Interviewer: The target is a PRC-barrel domain protein from Methanotrichaceae: MQIEITALLDQDVYTQRGIFVGRVDDVVLDPDVGEVSGLALGNVNRSFLDLKGRGIIIPYRGVTAVGDIIITKHFGTVPVPYSDEKKG

The starting nanobody is: QVQLQESGGGLVQAGGSLRLSCAKSGRNVDLLIMGWFRQAPGKEREFVAAIFLSLGFTNYADSVKGRFTILRDKGMNTAYLQMNSLEPEDTAVYYCAALPRDQRGPPEYAFWGQGTQVTVSS

Predicted structure:
């Protein structure tokens, strides 16, 4: 059985220590194999990262659990900011 | 309102063991995470351990891995911290904390106990 990518959307993401990271806006796919390679997060915790309202992409390989929330080890590499489309 | 009460602290010889308990009382609030933190005199509060209640996932600070175990009592809102092979450097006030599933404001540990003193003598 496959897990639908839509089960990742709108999920809250926490670090292993219980620090909120953000909420999944979208998933990033590796087009060569059709696998999830990353999670695009909005509502990013300002205390954790000061991105002035921008989103980030975290690597999926850092995710340690998926259920009613998502748990990640850390960003590992520098998160890639993505477009801040939210208008004021 | 949610209240957290720590117990089980005290004085113990190096190499000894203690078990801390954290009992939740008050309003029946759905909790996402329970954790333990500690603060030694003159130092900042530091993370010790956490358990994600629905998934059962646990995580520990490097300084306590292999010596401390966080546990949850099924059917009750009680968390435990089993502390083995205690060292004088573990001397601190230990705080229980909880993060509710309620998503008002920035999610962070919202409920804290009063703390229990653990003193490890050499």
């Amino acid at each position: 059985m496959q897990i639908e990518i839509t089960a990742l959307l709108d999920q809250d993401v926490y670090t292993q220590r219980g620090i909120f990271v953000g909420r999944v806006d979208d998933v990033v796919l590796d087009p060569d194999v059709g696998e999830v390679s990353g999670l695009a997060l909005g509502n990013v915790n300002r205390s954790f990262l000061d991105l002035k309202g921008r989103g980030i992409i975290i690597p999926y390989r850092g995710v340690t659990a998926v259920g009613d929330i998502i748990i990640t080890k850390h960003f590992g590499t520098v998160p890639v900011p993505y477009s801040d489309e939210k208008k004021g | 309102q949610v209240q957290l009460q720590e117990s089980g602290g005290g004085l113990v010889q190096a190499g000894g063991s203690l078990r801390l308990s954290c009992a939740k009382s008050g309003r029946n609030v759905d909790l996402l995470i329970m954790g333990w933190f500690r603060q030694a005199p003159g130092k900042e509060r530091e993370f010790v351990a956490a358990i994600f209640l629905s998934l059962g996932f646990t995580n520990y600070a490097d300084s306590v891995k292999g010596r401390f175990t966080i546990l949850r009592d099924k059917g009750m809102n009680t968390a435990y911290l089993q502390m083995n092979s205690l060292e004088p450097e573990d001397t601190a006030v230990y705080y229980c904390a909880a993060l509710p599933r309620d998503q008002r404001g920035p999610p962070e540990y919202a409920f804290w106990g009063q703390g229990t003193q653990v003193t490890v003598s050499s």

Designer: All structures and binding effects here are computed, and would need experiments to confirm them.

Interviewer: Numbering each chain sequentially, should I expect the binder mutation Y109H to boost binding?

Designer: No, expect a decline. Y109, in CDR3, hydrogen-bonds to the backbone of target R17. Histidine is shorter and may not reach it, though the variant has no reliable binding pose to confirm that.

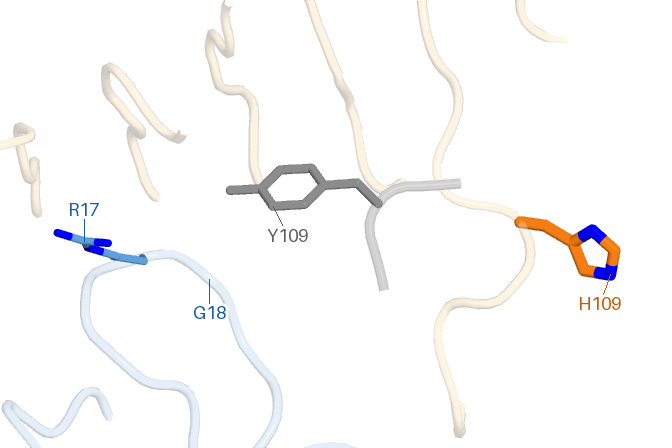
Y109H laid onto the earlier pose near target R17 and G18, with the old side chain gray, the new one orange and target residues blue. In every panel, a dashed line is a polar contact in that particular model; the discussion ignores those that don't recur across predictions.

Interviewer: Which direction does predicted binding move with F52L/N59Q?

Designer: Downward. In CDR2, F52 nestles against target Y14, Q16, I69 and I71, while N59 touches target Q16. The variant cannot be placed confidently. Losing the ring may leave a gap, but either mutation could be responsible.

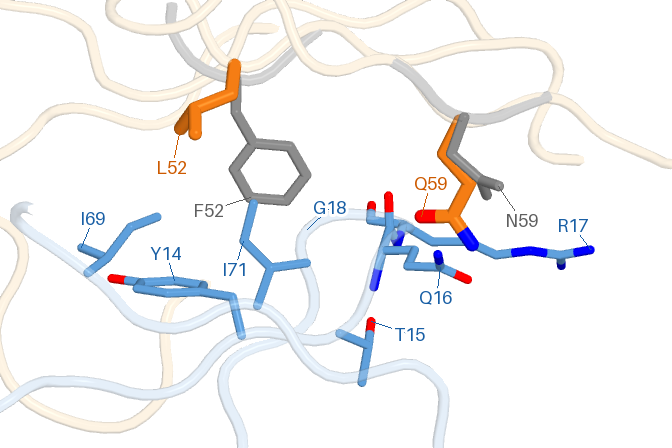
F52L/N59Q laid onto the earlier pose, near target Y14, Q16, I69 and I71.

Interviewer: Would you expect L99F to loosen the binder's hold?

Designer: Yes, the predicted hold loosens. L99, in CDR3, rests against target Y14, and with phenylalanine the pose becomes uncertain. Both side chains are hydrophobic, so the trouble may be fitting a larger, rigid ring there.

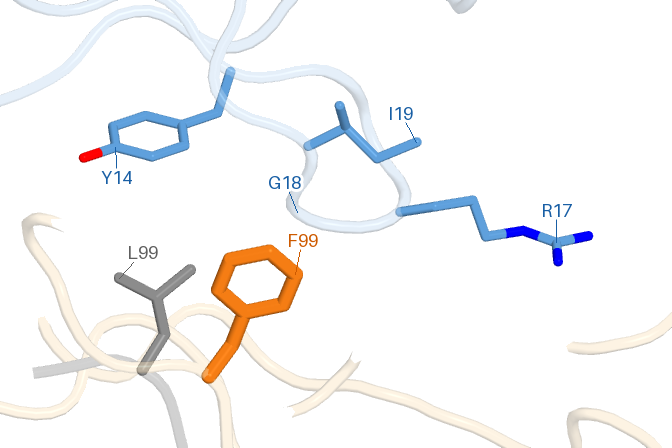
L99F beside target Y14, R17, G18 and I19.

Interviewer: Does Y109L give better predicted affinity than the best design so far?

Designer: No, poorer. Leucine has no hydroxyl to continue tyrosine's hydrogen bond to the backbone of target R17. That loss is a plausible cause, although no dependable pose emerges.

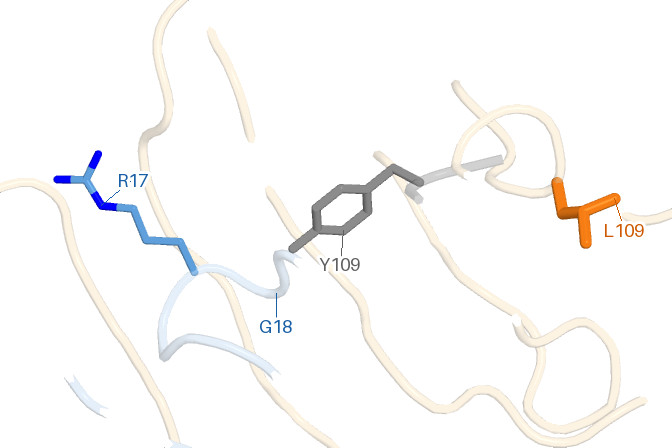
Y109L laid onto the earlier pose, near target R17 and G18.

Interviewer: Should I expect L32N/F57H to boost binding?

Designer: No, expect a decline. L32, in CDR1, contacts target Y14 and I69, and F57, in CDR2, covers target Q16, T64 and I71. Both replacements are more polar, which may suit these partly greasy surfaces less well. Their contacts are uncertain, and this pair alone cannot separate their effects.

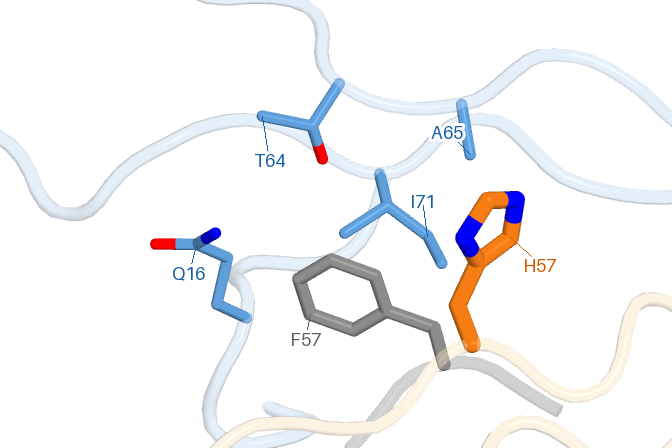
F57H beside target Q16, T64, A65 and I71.

Interviewer: Which way does binding move with I33S?

Designer: Downward, in the prediction. I33, in CDR1, lies against target Y14 and G18. The variant has no clear placement, but small, polar serine probably cannot cover the ring and exposed backbone as isoleucine does.

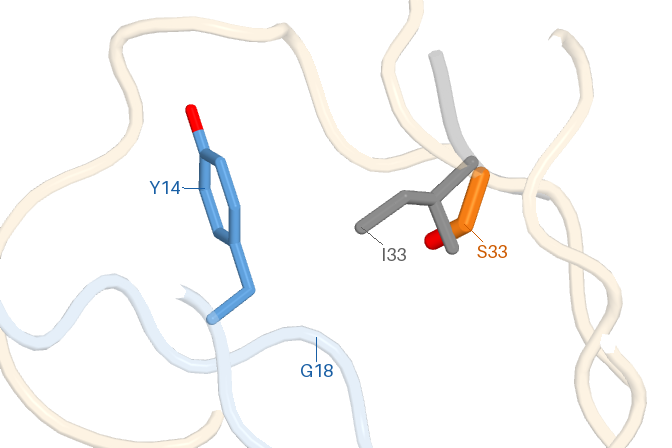
I33S beside target Y14 and G18.

Interviewer: Would you expect F57H alone to loosen the hold?

Designer: No, the predicted hold is about unchanged. Histidine keeps the contact with target I71 and trades target Q16 and T64 for A65. So this position accepts a polar ring, which points toward L32N as the problem in the earlier pair. The starting design remains the best so far.

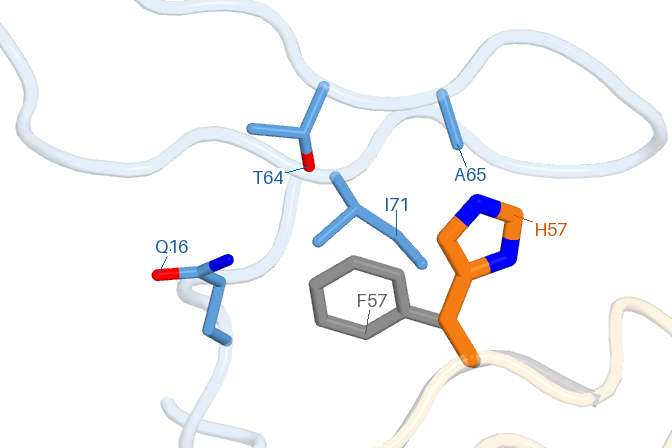
F57H with target Q16, T64, A65 and I71.

Interviewer: Does F52T give better affinity than that design?

Designer: No, poorer predicted affinity. Threonine is probably too small to span target Y14, Q16, I69 and I71 as phenylalanine does, and the variant finds no convincing pose.

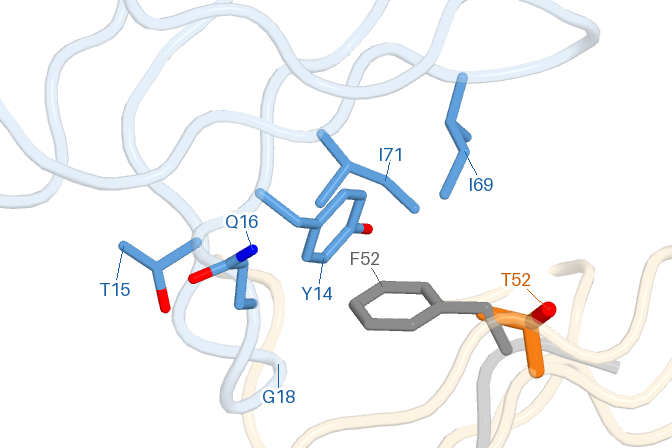
F52T laid onto the earlier pose, near target Y14, Q16, I69 and I71.

Interviewer: Should I expect a boost from Y109W?

Designer: No, expect a decline. Tryptophan's contacts cannot be assigned. With histidine and leucine also falling short, neither aromaticity nor hydrophobicity seems sufficient. The backbone of target R17 probably favors a hydroxyl exactly where tyrosine puts it.

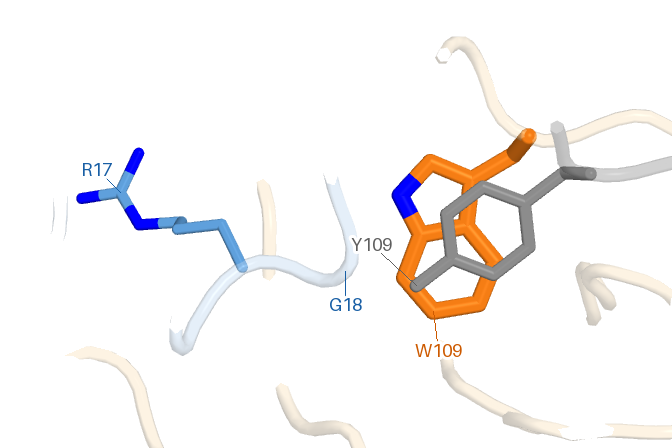
Y109W beside target R17 and G18.

Interviewer: Which direction does binding move with F57S/Q103V?

Designer: Nowhere; predicted binding stays roughly flat. S57 only grazes target A65 and I71, giving up the ring's broader packing, and V103, in CDR3, loses glutamine's hydrogen bond to target D12. Meanwhile, binder Y109 gains contact with target G18. Neither original side chain appears essential, but the pair is not carried forward.

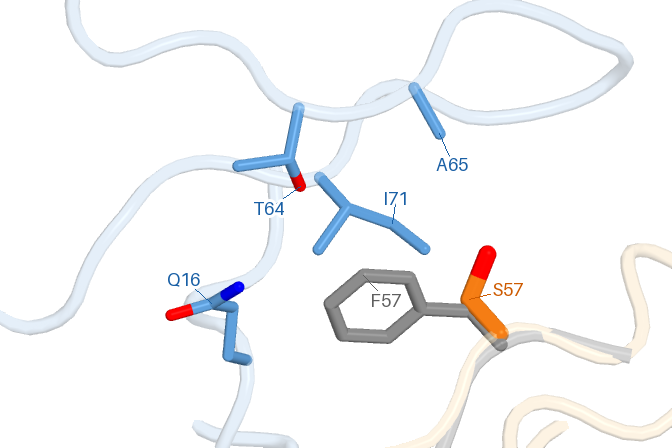
F57S beside target Q16, T64, A65 and I71.

Interviewer: Would you expect N59Y to loosen the hold?

Designer: No, it is predicted to tighten it. Asparagine touches only target Q16. Tyrosine keeps that contact, reaches target I71 and hydrogen-bonds to target T64, so a long ring with a polar tip seems to suit this mixed surface. Binder F57 also shifts from target Q16 to A65, and binder Y109 picks up target G18. N59Y is kept.

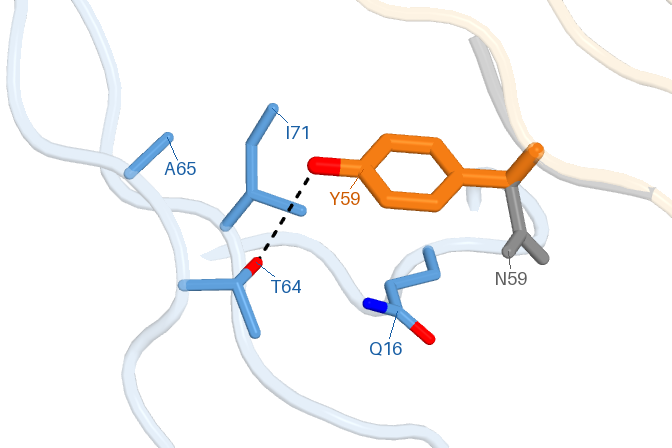
N59Y near target Q16, T64, A65 and I71, with the old binder laid onto the new pose.

Interviewer: Does adding F52L give better affinity than the best design so far?

Designer: No, far poorer computed affinity. The packing against target Y14, Q16, I69 and I71 gives way to an uncertain pose. With F52L now isolated, hydrophobicity alone looks insufficient; the broad, flat ring probably matters.

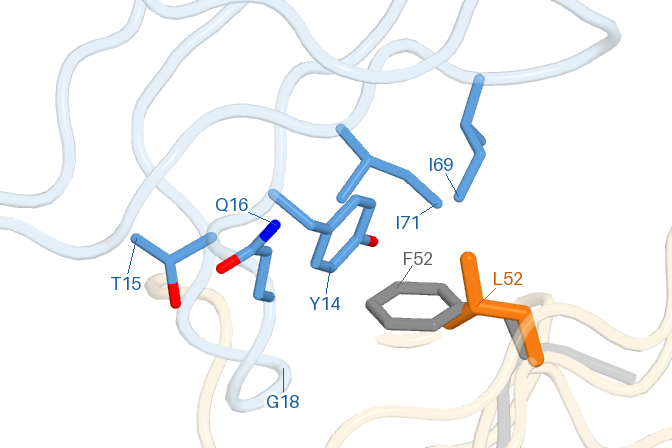
F52L laid onto the earlier pose, near target Y14, Q16, I69 and I71.

Interviewer: Should I expect F52Y/Y59F to boost binding?

Designer: No, expect a steep decline. Binder position 52 gains a hydroxyl near the greasy target residues I69 and I71, while position 59 loses the one that bonds to target T64. Burying an unpartnered hydroxyl can be costly, but the pose is unreliable and neither mutation can be singled out.

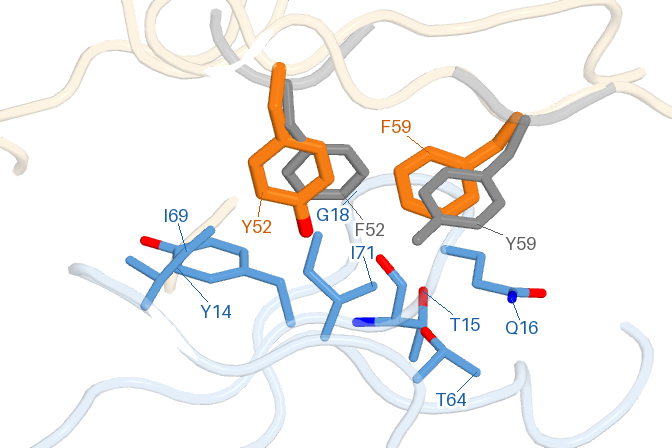
F52Y/Y59F laid onto the earlier pose, near target Y14, Q16, T64, I69 and I71.

Interviewer: Where does binding go with I33S/L55V?

Designer: Sharply downward, by prediction. S33 loses isoleucine's contacts with target Y14 and G18. In CDR2, L55 only brushes target G67, D68, I69 and I71, whereas V55 settles against target A65 and I69. The pose shifts: binder F52 and F57 gain contacts, but Y59 loses target T64 and I71, and Y109 loses target G18. I33S is unfavorable alone and probably contributes; the effect of L55V is unresolved.

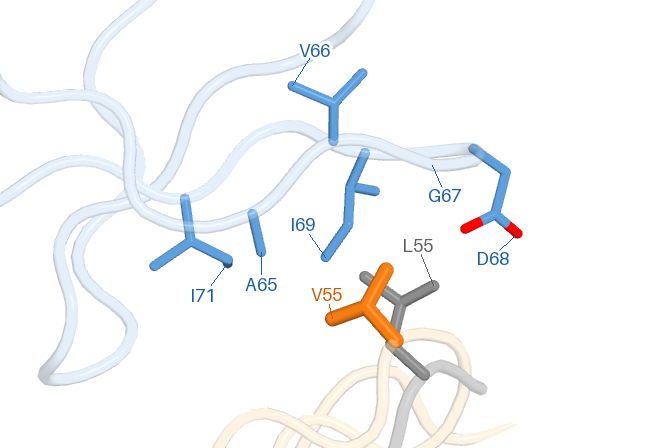
L55V beside target A65, G67, D68, I69 and I71.

Interviewer: Would you expect F52K to loosen the hold?

Designer: Yes, the modelled hold loosens greatly. Lysine would bring a flexible, charged chain to where the ring meets target Y14, I69 and I71. No trustworthy pose results, but like leucine and threonine, it probably cannot replace that flat hydrophobic face.

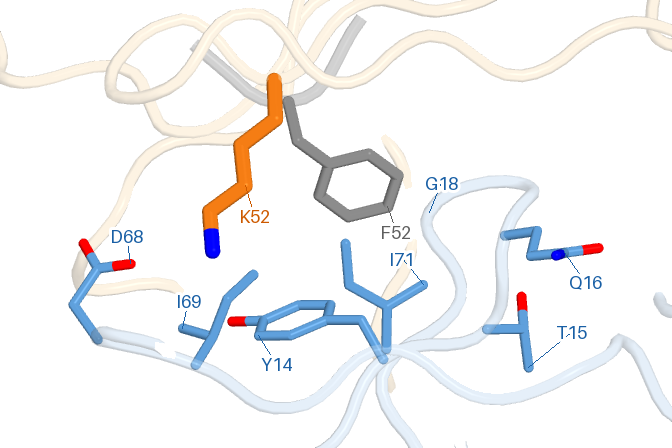
F52K laid onto the earlier pose, near target Y14, Q16, D68, I69 and I71.

Interviewer: Does G105Y give better affinity than the best design so far?

Designer: Yes, better predicted affinity. Neither glycine nor tyrosine at this CDR3 position makes a lasting target contact in this comparison, so the contacts don't explain the gain. Replacing flexible glycine might steady the loop. G105Y is carried forward with N59Y.

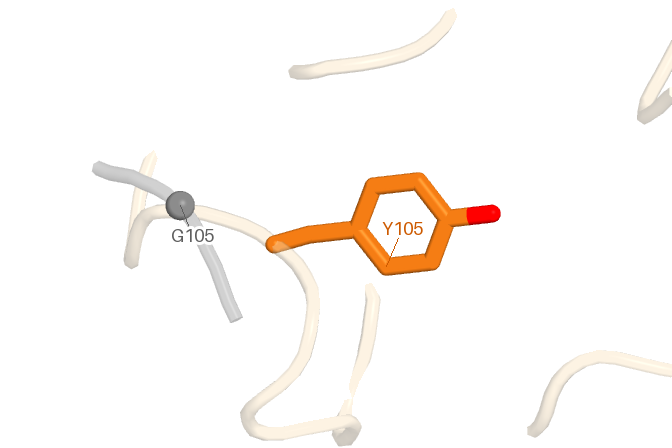
G105Y with the old binder laid onto the new pose and no target residue close enough to draw.

Interviewer: Should I expect L99K/R101G to boost binding?

Designer: No, expect a large decline. In CDR3, L99 rests against target Y14 and R101 forms a salt bridge with target D68. Lysine brings a charge to the hydrophobic contact, and glycine has no side chain to pair with the acid. Either change could do harm, but the variant has no reliable pose and their effects cannot be separated.

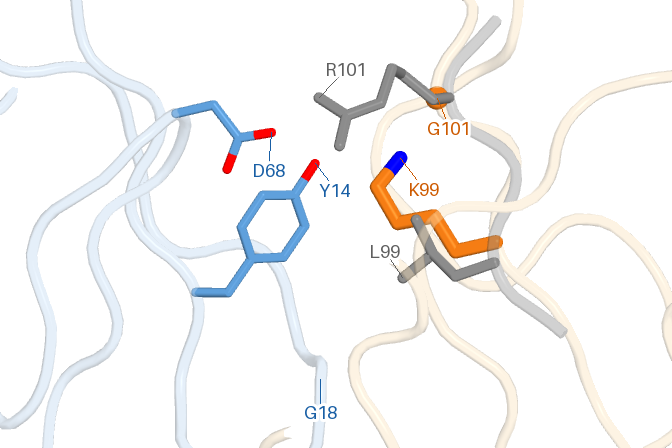
L99K/R101G beside target Y14, G18 and D68.

Interviewer: Which direction does binding move with G56D/P106R?

Designer: Upward, in the prediction. Position 56, in CDR2, has no persistent target contact before or after, and R106, in CDR3, just skims target F20, where proline has no steady contact. Elsewhere, binder F52 gains target G18, and L55 settles against target I69 and I71. Binder Y59 loses its hydrogen bond to target T64 and its contact with I71, while P107 leaves target F20.

Replacing glycine and proline changes backbone preferences, so the loops may be reseating, though neither mutation can take the credit alone. Both are kept.

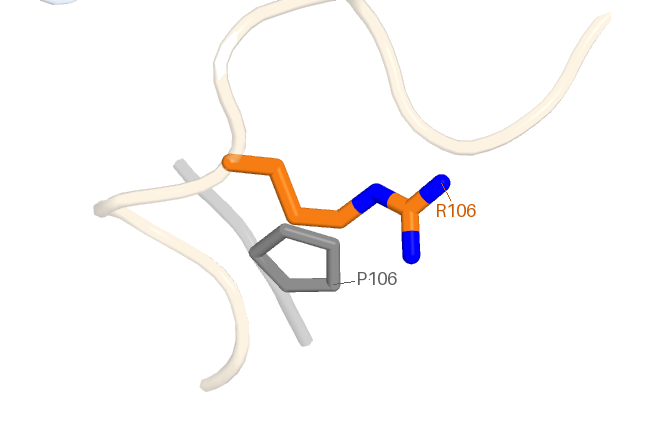
P106R, with no target residue close enough to draw.

Interviewer: Would you expect L55M to loosen the hold?

Designer: No, the predicted hold stays about the same. Methionine keeps leucine's contacts with target G67, I69 and I71 and adds target A65. Either hydrophobic chain seems to cover this patch adequately, and the extra contact brings no clear benefit. Leucine stays.

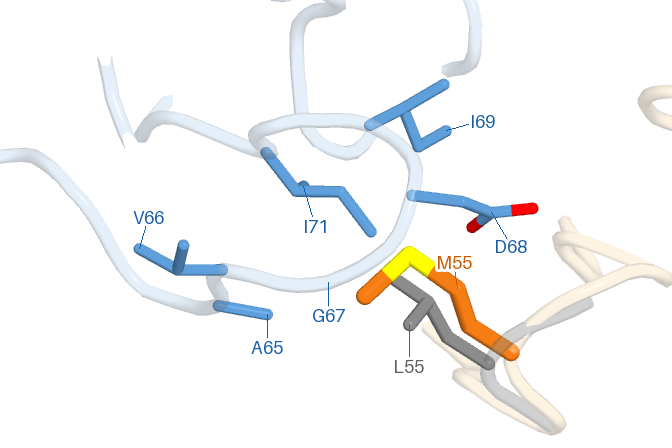
L55M beside target A65, G67, D68, I69 and I71.

Interviewer: Which design comes out best overall?

Designer: The one carrying G56D/N59Y/G105Y/P106R: QVQLQESGGGLVQAGGSLRLSCAKSGRNVDLLIMGWFRQAPGKEREFVAAIFLSLDFTYYADSVKGRFTILRDKGMNTAYLQMNSLEPEDTAVYYCAALPRDQRYRPEYAFWGQGTQVTVSS

It is predicted to bind far better than the start, with moderate confidence in its modelled interface.

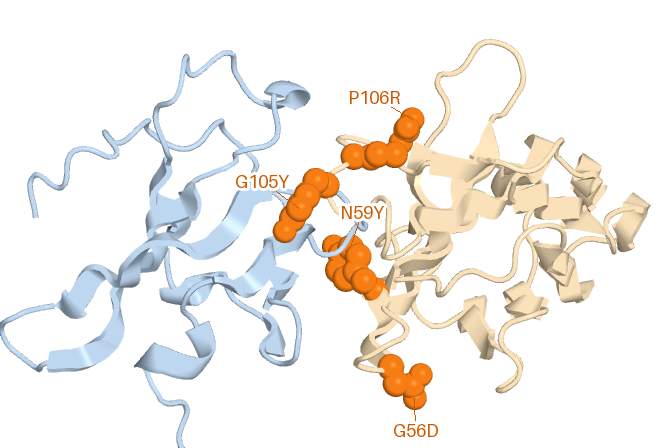
The whole final complex, with the target pale blue, the binder pale orange and the side chains of G56D/N59Y/G105Y/P106R as orange spheres.

Interviewer: What does this target want from a binder?

Designer: The predictions favor closely fitted hydrophobic cover over target Y14, I69 and I71. Binder F52 is central, and phenylalanine is preferred over every replacement tried. Around it, aliphatic L32, I33 and L99 all meet target Y14. Binder position 55 accepts leucine or methionine, and position 57 tolerates smaller, polar residues.

They also favor tyrosine at binder positions 109, 59 and 105. Y109 bonds to the backbone of target R17. Y59 ends up against target Q16 and R17, so its earlier bond to target T64 appears dispensable. In the final model, Y105 does reach the target, hydrogen-bonding to D12 and lying against D12 and F20. Binder D56 and R106 are supported only as a pair.

The target's acidic residues have polar partners in that model: target D68 pairs with binder R101 and S54, and target D12 forms a salt bridge with binder R104, though no variant isolates their value.

The predictions argue against replacing binder F52 or Y109, putting small polar residues at 33 or probably 32, and crowding position 99 with a ring. They also strongly disfavor L99K/R101G, which brings charge to a hydrophobic contact while removing a salt bridge.